# Design review of a minibinder against nitroreductase NfnB

Target, nitroreductase NfnB from Gammaproteobacteria (possibly a single domain of it): MSELDVFSSIVRSRRSVRAFENREIPEDVLGEIFELAQTAPSNCNTQPWFAYVASGDACVRLRDALYTSVLGGEFDMDFPYLGKYEGVYKERQYDAAAQLYSAMGIAREEKDKRNAAFLRNFEFFGAPHVVFLFMREGFEVREAADVGMYAQNLMLSMQAHGVASCPQTALSFHAGKVREHLDVPENQKLLFGISFGYEDVNDPANDARVGRAPLAQTVKFVR

Starting minibinder, 94 residues: GSSGGSDEDDAEIAAMLQHLIAQAVALLFGPGDNEDLRDFIDDLQELVDRFPEDAREIRELLERLRENPVVEKNLPTLWRIGEFFREINQRLAQ

Co-folded model of the target and the binder:
Amino acid sequence: MSELDVFSSIVRSRRSVRAFENREIPEDVLGEIFELAQTAPSNCNTQPWFAYVASGDACVRLRDALYTSVLGGEFDMDFPYLGKYEGVYKERQYDAAAQLYSAMGIAREEKDKRNAAFLRNFEFFGAPHVVFLFMREGFEVREAADVGMYAQNLMLSMQAHGVASCPQTALSFHAGKVREHLDVPENQKLLFGISFGYEDVNDPANDARVGRAPLAQTVKFVR
Amino acid sequence: GSSGGSDEDDAEIAAMLQHLIAQAVALLFGPGDNEDLRDFIDDLQELVDRFPEDAREIRELLERLRENPVVEKNLPTLWRIGEFFREINQRLAQ
């Protein structure tokens, strides 16, 4: 199998997984995963990412704190998020949600089940690990893009180790709680999180598949 | 014996609020659409009807939602309702 075949398989198989086994990742495997992620590029090699990984009891306590916060209507975002889109972006958002609900066997009219599915974000989809991605206060869009490149490298590294993941803007909704529980300095601001662990292959939520726009809609080759 | 009526009311209000907050979160931050907003309006009306003193501040905002039930036109109103949900939860917790 060529290097291209191996790399293509990893890239194509990585998807947002929303149900996980309880089984924890061994510490040496976690180290290997994050060592590979560390090779991500950044502007001027500044490496502006801070990754805080919660496992075991720390993960459980944080999950309980975030779930309680969302049910209490409490929000504390470092970067304001408006989850509303227009035009084709709205269509893509709705289609992705529909694919997930269809996989889970949730009918459109079953509103309580759809809302419960959304709230699973704040339970890390049952994952035994979560990582929160921060950057220093004062950094802007370019550093956020660097953190995004790190995050994708991280998720591909996970995939190469047989570890599933789900990147989540929802995990940024309670930044103060995350900083408190993970002892993060106040001058670091939360961009998003990634729930991760071994995929629960028997959960129908993980049968969801979302497509991608045709290449011509997002890429223009200019000569 | 106990003030079971008041404690039972508080437990029911808390349960209704969990449901309503989940709906509001989906409308504000998720893929909730105008049909979901109409369902939210109906469920919010039930809170107002059954517990009018606890939901007093929400009544006017509910009427604003009914006048133009379009999610994108009501984001500030939905946010304000969420703030009242938090205030009610805080009162129930003392």

The site combined a hydrophobic patch, including target L71, F75, M77, Y81, F118 and F173, with charged residues such as target K84, K90, R108, K111 and R114. In the starting design, binder helix 1 lay against the patch, and the following loop ran past target Q93, Y94 and A97. Acidic residues in that loop and helix 2 faced target R108 and R114, while helix 4 reached target E74, K84 and K90.

All structures and binding effects described here were computed, not measured. Each variant was made from, and compared with, the best design up to that point, called the parent sequence.

Variant 1. The predicted affinity conferred by A26N exceeded that of the parent sequence. On binder helix 1, alanine had only grazed target K84 and N115. Asparagine extended these light contacts to target R114 and F118, so its longer, polar side chain may have made better use of the space at the edge of the patch. A26N was carried forward.

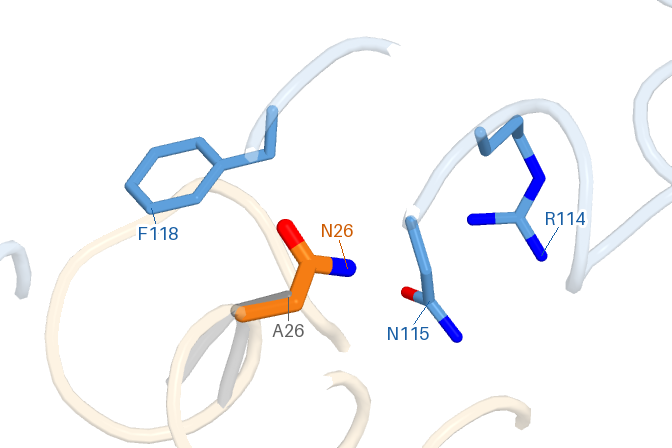
A26N beside target R114, N115 and F118, with the old side chain in gray, the new one in orange and target residues in blue. The close-ups each come from a single predicted structure, whose polar contacts are dashed; the text follows the consensus of the predictions, so the two can differ.

Variant 2. L27F with L28F seemed, in the prediction, to diminish affinity. On helix 1, F28 kept leucine's contact with target L82 and its backbone hydrogen bond to target G83. F27, however, lost its backbone hydrogen bond to target K84, as did binder G30 and G32, and new bonds elsewhere evidently did not compensate. The two rings may have displaced the backbone around that lysine, though neither was tested alone. Both edits were dropped.

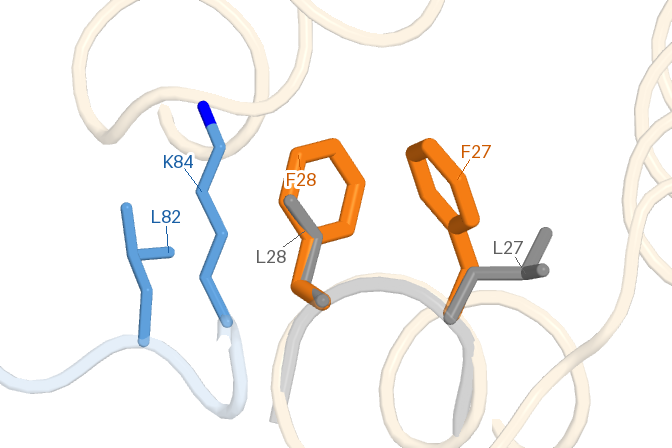
L27F and L28F with target L82 and K84.

Variant 3. Had the binder taken on P31R and E35N, the expected result would have been a large loss of binding. P31, in the loop, had rested against target Q93, Y94 and A97, and E35, on helix 2, had formed a salt bridge with target R108. The variant could not be placed reliably on the target, so its contacts were unknown. Losing a rigid proline and shifting the charge toward positive beside a basic surface were both plausible causes. The parent sequence stood.

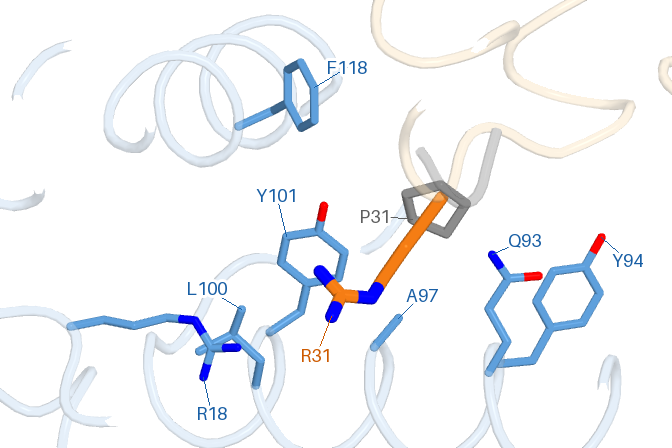
P31R with target R18, Q93, Y94, A97, L100, Y101 and F118.

Variant 4. Against the target, N26D with F29N made for a much worse predicted binder. F29, on helix 1, had nestled among target F75, M77, Y81, L82 and F173, whereas N26 made only light contacts. No trustworthy model of the complex emerged. A small amide is a poor substitute for an aromatic ring in such a pocket, which made F29N the likelier cause, but the new charge at position 26 could have contributed. Neither edit was kept.

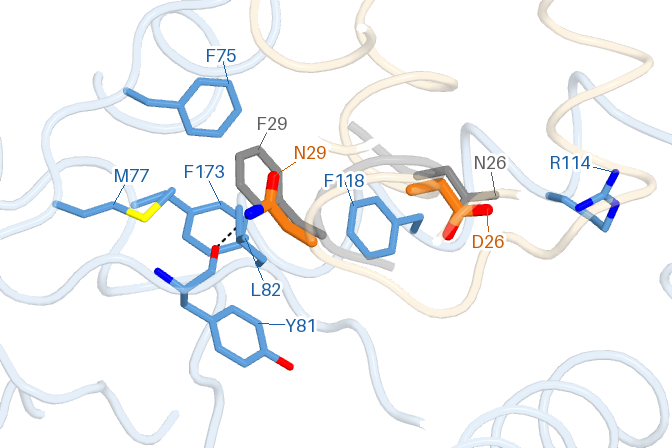
F29N and N26D with target F75, M77, Y81, L82, R114, F118 and F173.

Variant 5. The modelled affinity conferred by L75A roughly equalled that of the parent sequence. On helix 4, leucine had touched target L82 and K84, while alanine reached only L82. Elsewhere, the salt bridge to target K111 passed from binder D43 to D39, and binder A22 and F29 each lost a contact. The bulk of this leucine appeared dispensable, but removing it brought no advantage, and L75 stayed.

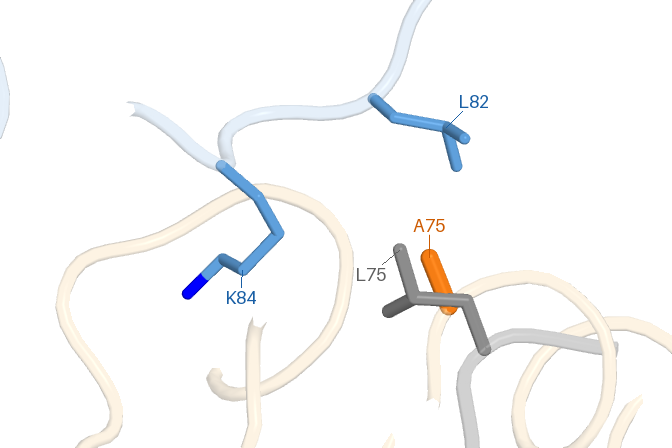
L75A with target L82 and K84.

Variant 6. Q18R with L27I seemed to enhance the computed affinity. Both lay on helix 1, where R18 brushed target L71 just as glutamine had, and I27 preserved the backbone hydrogen bond to target K84. Binder V25 gained a contact with target V70, while binder A22 lost one with target N115. These small shifts did not clearly explain the gain or assign it to either edit. Both entered the parent sequence.

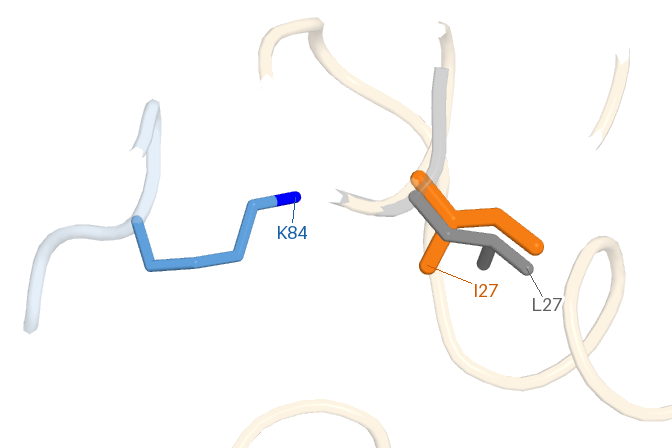
L27I with target K84.

Variant 7. With Q23Y and I27E, the binder was predicted to suffer a large loss of binding. Along helix 1, Q23 had lightly touched target K111 and N115, and I27 had bonded to target K84 through its backbone. The variant's placement was too uncertain to read contacts from. Glutamate might look like a partner for that lysine, but the existing bond used the main chain, and a hydrophobic side chain may have helped hold it in position. Crowding by tyrosine was also possible. The pair was discarded.

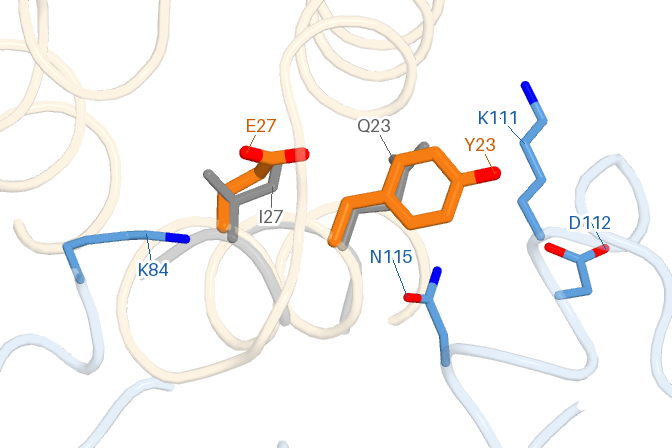
Q23Y and I27E with target K84, K111, D112 and N115.

Variant 8. R18Q with V25N made for a far poorer binder in the prediction. The restored Q18 sat more firmly against target L71. Further along helix 1, N25 kept valine's contact with target F118 but lost target V70, and binder N26 gave up a hydrogen bond it had by then formed with target N115. Burying a polar amide against hydrophobic residues was the probable cost, although the reversal at position 18 could not be excluded. The parent sequence was retained.

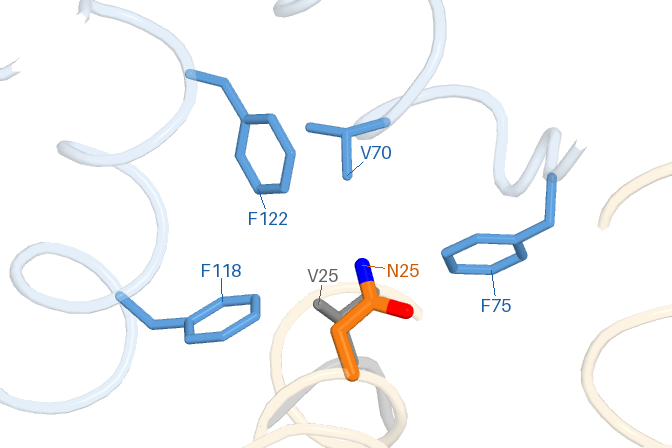
V25N with target V70, F75, F118 and F122.

Variant 9. The affinity predicted for W79V with R86F surpassed that of the parent sequence. On helix 4, W79 had leaned on target F75, whereas valine only skimmed target L82. F86 gave up arginine's hydrogen bond to the backbone of target G73 and lay against G73 and E74. A flat ring may suit the exposed backbone of a glycine, or removing tryptophan may have eased crowding, but the two effects were not separated. Both edits were carried forward.

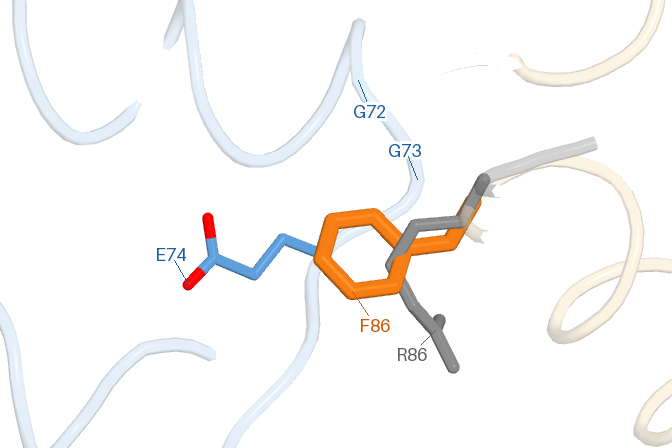
R86F with target G72, G73 and E74.

Variant 10. A22T with G82N appeared to lower the modelled affinity. On helix 1, threonine turned alanine's faint contacts with target N115 and L119 into firmer ones, and on helix 4, N82 added a hydrogen bond to the backbone of target G73. Binder R18 drew closer to target L71, but binder F29 lost target F118. Enlarging two small residues may have nudged the helices out of their best fit despite the added contacts. Neither edit was adopted.

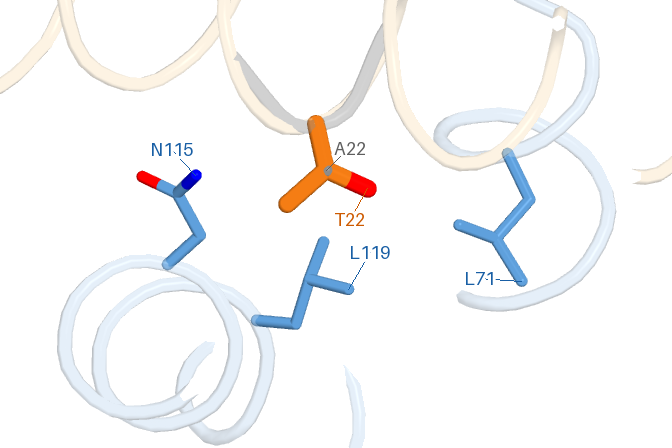
A22T with target L71, N115 and L119.

Variant 11. Had the binder acquired A22Q and E35D, the computed result would have been weaker binding. Q22 pressed against target L119 but no longer touched N115, and the shorter D35 kept the salt bridge to target R108. The contacts offered little explanation. This second setback with a larger residue at position 22 suggested limited room there, though both tests included another edit. The parent sequence stood.

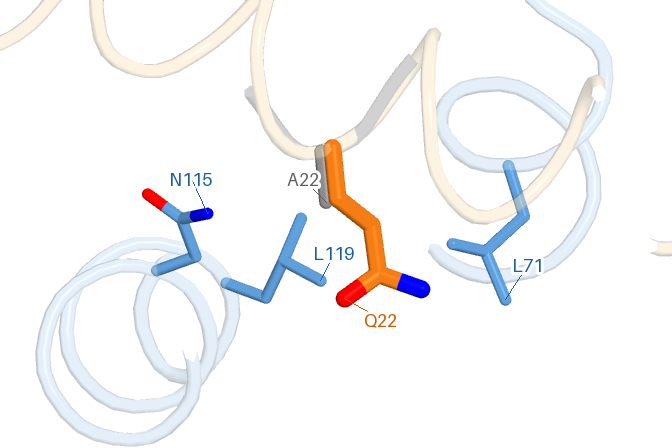
A22Q with target L71, N115 and L119.

Variant 12. Against the target, L28F with E72T was predicted to make a much worse binder. This time F28 lost both the contact with target L82 and the backbone hydrogen bond to target G83. On helix 4, uncharged T72 lost the salt bridge to target K90. Binder I27 also let go of target K84, and binder I21 moved from target G72 and G73 toward V70, suggesting that helix 1 had shifted. Either edit could have been responsible, and both were dropped.

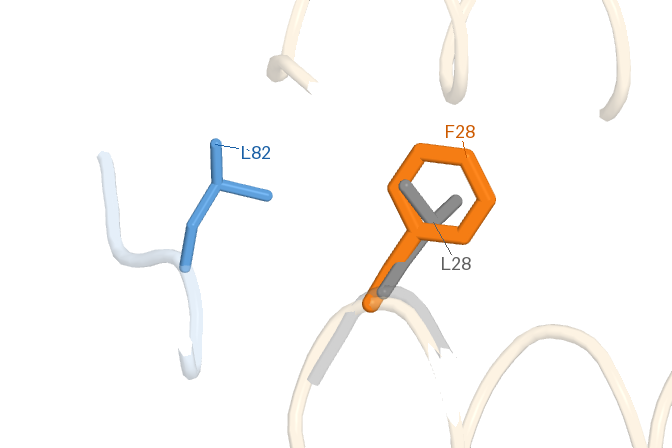
L28F with target L82.

Variant 13. The expected affinity conferred by D43E about matched that of the parent sequence. Neither acid made a lasting target contact from this position on helix 2, although binder H19 gained a hydrogen bond to target D112. A neutral outcome was consistent with a conservative swap at the fringe of the interface. D43 was retained.

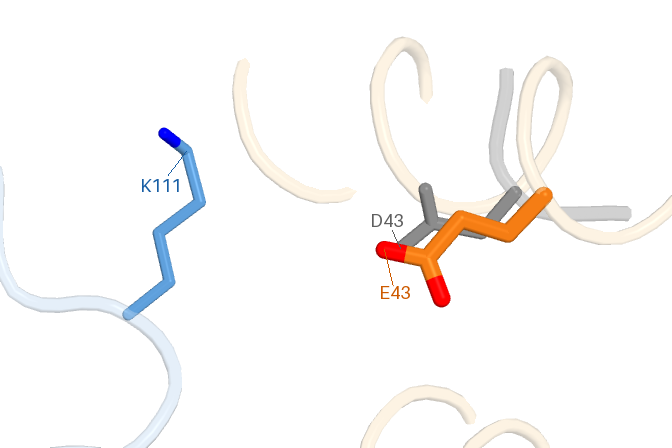
D43E with target K111.

Variant 14. G30R seemed to reduce the predicted affinity sharply. In the loop after helix 1, glycine had made backbone hydrogen bonds to target K84 and Q93. Arginine kept the first, lost the second, and reached target Y101 and F118. Meanwhile binder F29 lost target F118, and binder D36 switched its salt bridge from target R114 to K111. The turn probably depended on glycine's small size and backbone freedom, and a positive charge near target R114 may have added to the cost. G30 stayed.

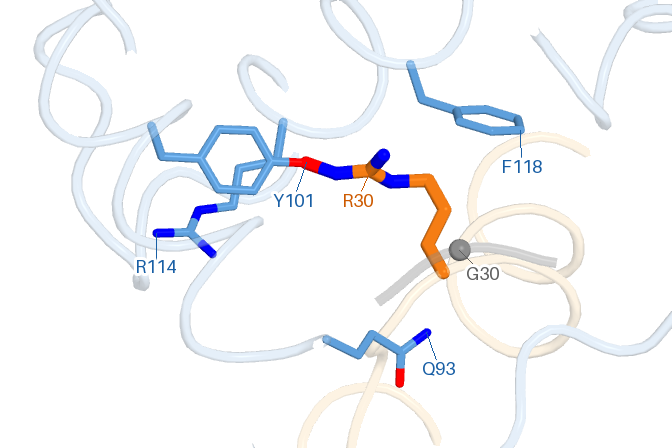
G30R with target Q93, Y101, R114 and F118.

Variant 15. Had the binder taken on P31Q, the modelled result would have been a severe loss of binding. Glutamine touched the same target residues as proline, Q93, Y94 and A97, but neighbouring binder G30 lost its backbone hydrogen bond to Q93. Proline's ring probably held the loop in a shape that a flexible side chain could not maintain, which would also fit the earlier variant containing P31R. The edit was discarded.

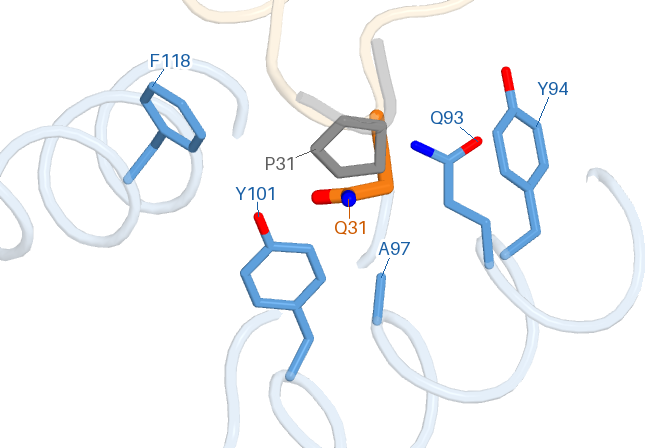
P31Q with target Q93, Y94, A97, Y101 and F118.

Variant 16. N26M with N89M made for an essentially unchanged binder in the prediction. M26 traded a hydrogen bond to target N115 for packing against R114, N115 and F118. On helix 4, M89 likewise replaced a hydrogen bond to the backbone of target G72 with simple contact. Binder E35 and D36 gained salt bridges to target K111, while binder F29 lost target F118. Packing seemed able to stand in for these polar bonds, unless opposing effects cancelled. Both asparagines were kept.

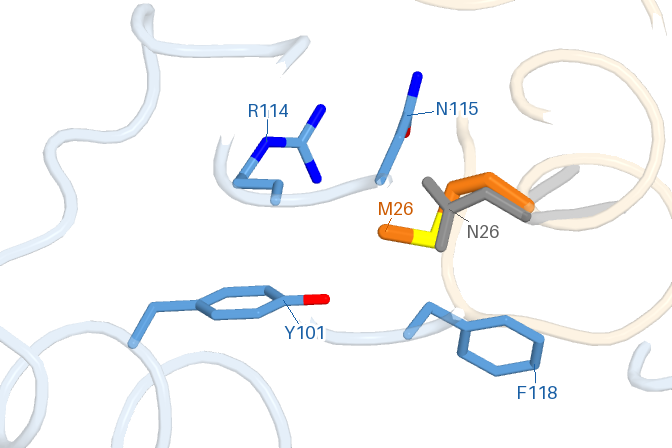
N26M with target Y101, R114, N115 and F118.

Variant 17. The computed affinity conferred by F86H was about level with that of the parent sequence. Histidine preserved the contacts from helix 4 to target G73 and E74 and added a hydrogen bond to the backbone of target G72. Either flat ring appeared to serve, and the extra bond brought no evident benefit. F86 remained.

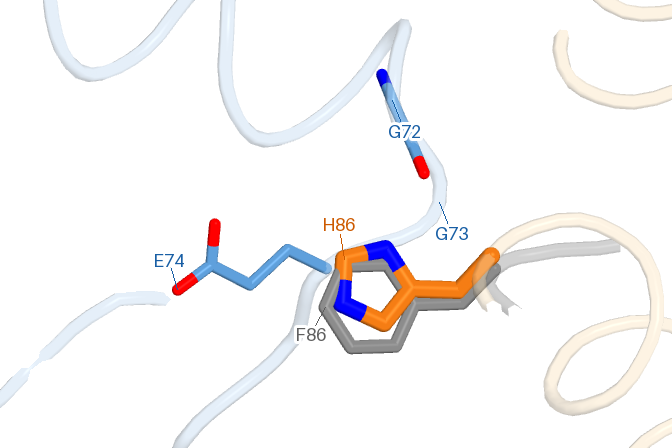
F86H with target G72, G73 and E74.

The best design overall was variant 9, which carried Q18R, A26N, L27I, W79V and R86F. It was predicted to bind far better than the starting design, and its interface was modelled with confidence.

Final sequence: GSSGGSDEDDAEIAAMLRHLIAQAVNILFGPGDNEDLRDFIDDLQELVDRFPEDAREIRELLERLRENPVVEKNLPTLVRIGEFFFEINQRLAQ

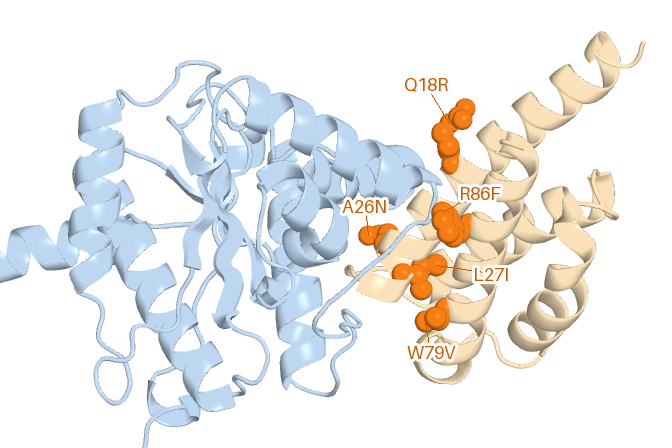
The final complex, with the target in pale blue, the binder in pale orange and side chains that differ from the start as orange spheres.

The predictions favored a binder anchored by the end of helix 1 and the loop after it. The clearest preferences, each shown by a single edit, were for G30 and P31, which set the backbone against target K84 and Q93. Paired edits and contacts also supported an aromatic F29 in the pocket around target F75, M77, Y81 and F173, a hydrophobic V25 against target F118, and aliphatic I27 and L28 with their backbones bonded to target K84 and G83.

Around that core, the predictions favored asparagine over alanine at binder position 26, with methionine apparently tolerated, a small residue at 22, and valine at 79 together with a flat ring at 86. The best design kept acidic D33, E35, D36 and E72 opposite target R108, R114 and K90, though none was tested alone. Positions 43 and 75 accepted the swaps tried. The changes to avoid, on these predictions, were replacing G30 or P31 and, less certainly, putting polar residues at 25, 27 or 29 or extra bulk at 22, 27 or 28. Added contacts did not make up for disturbing the backbone bonds to target G83, K84 and Q93.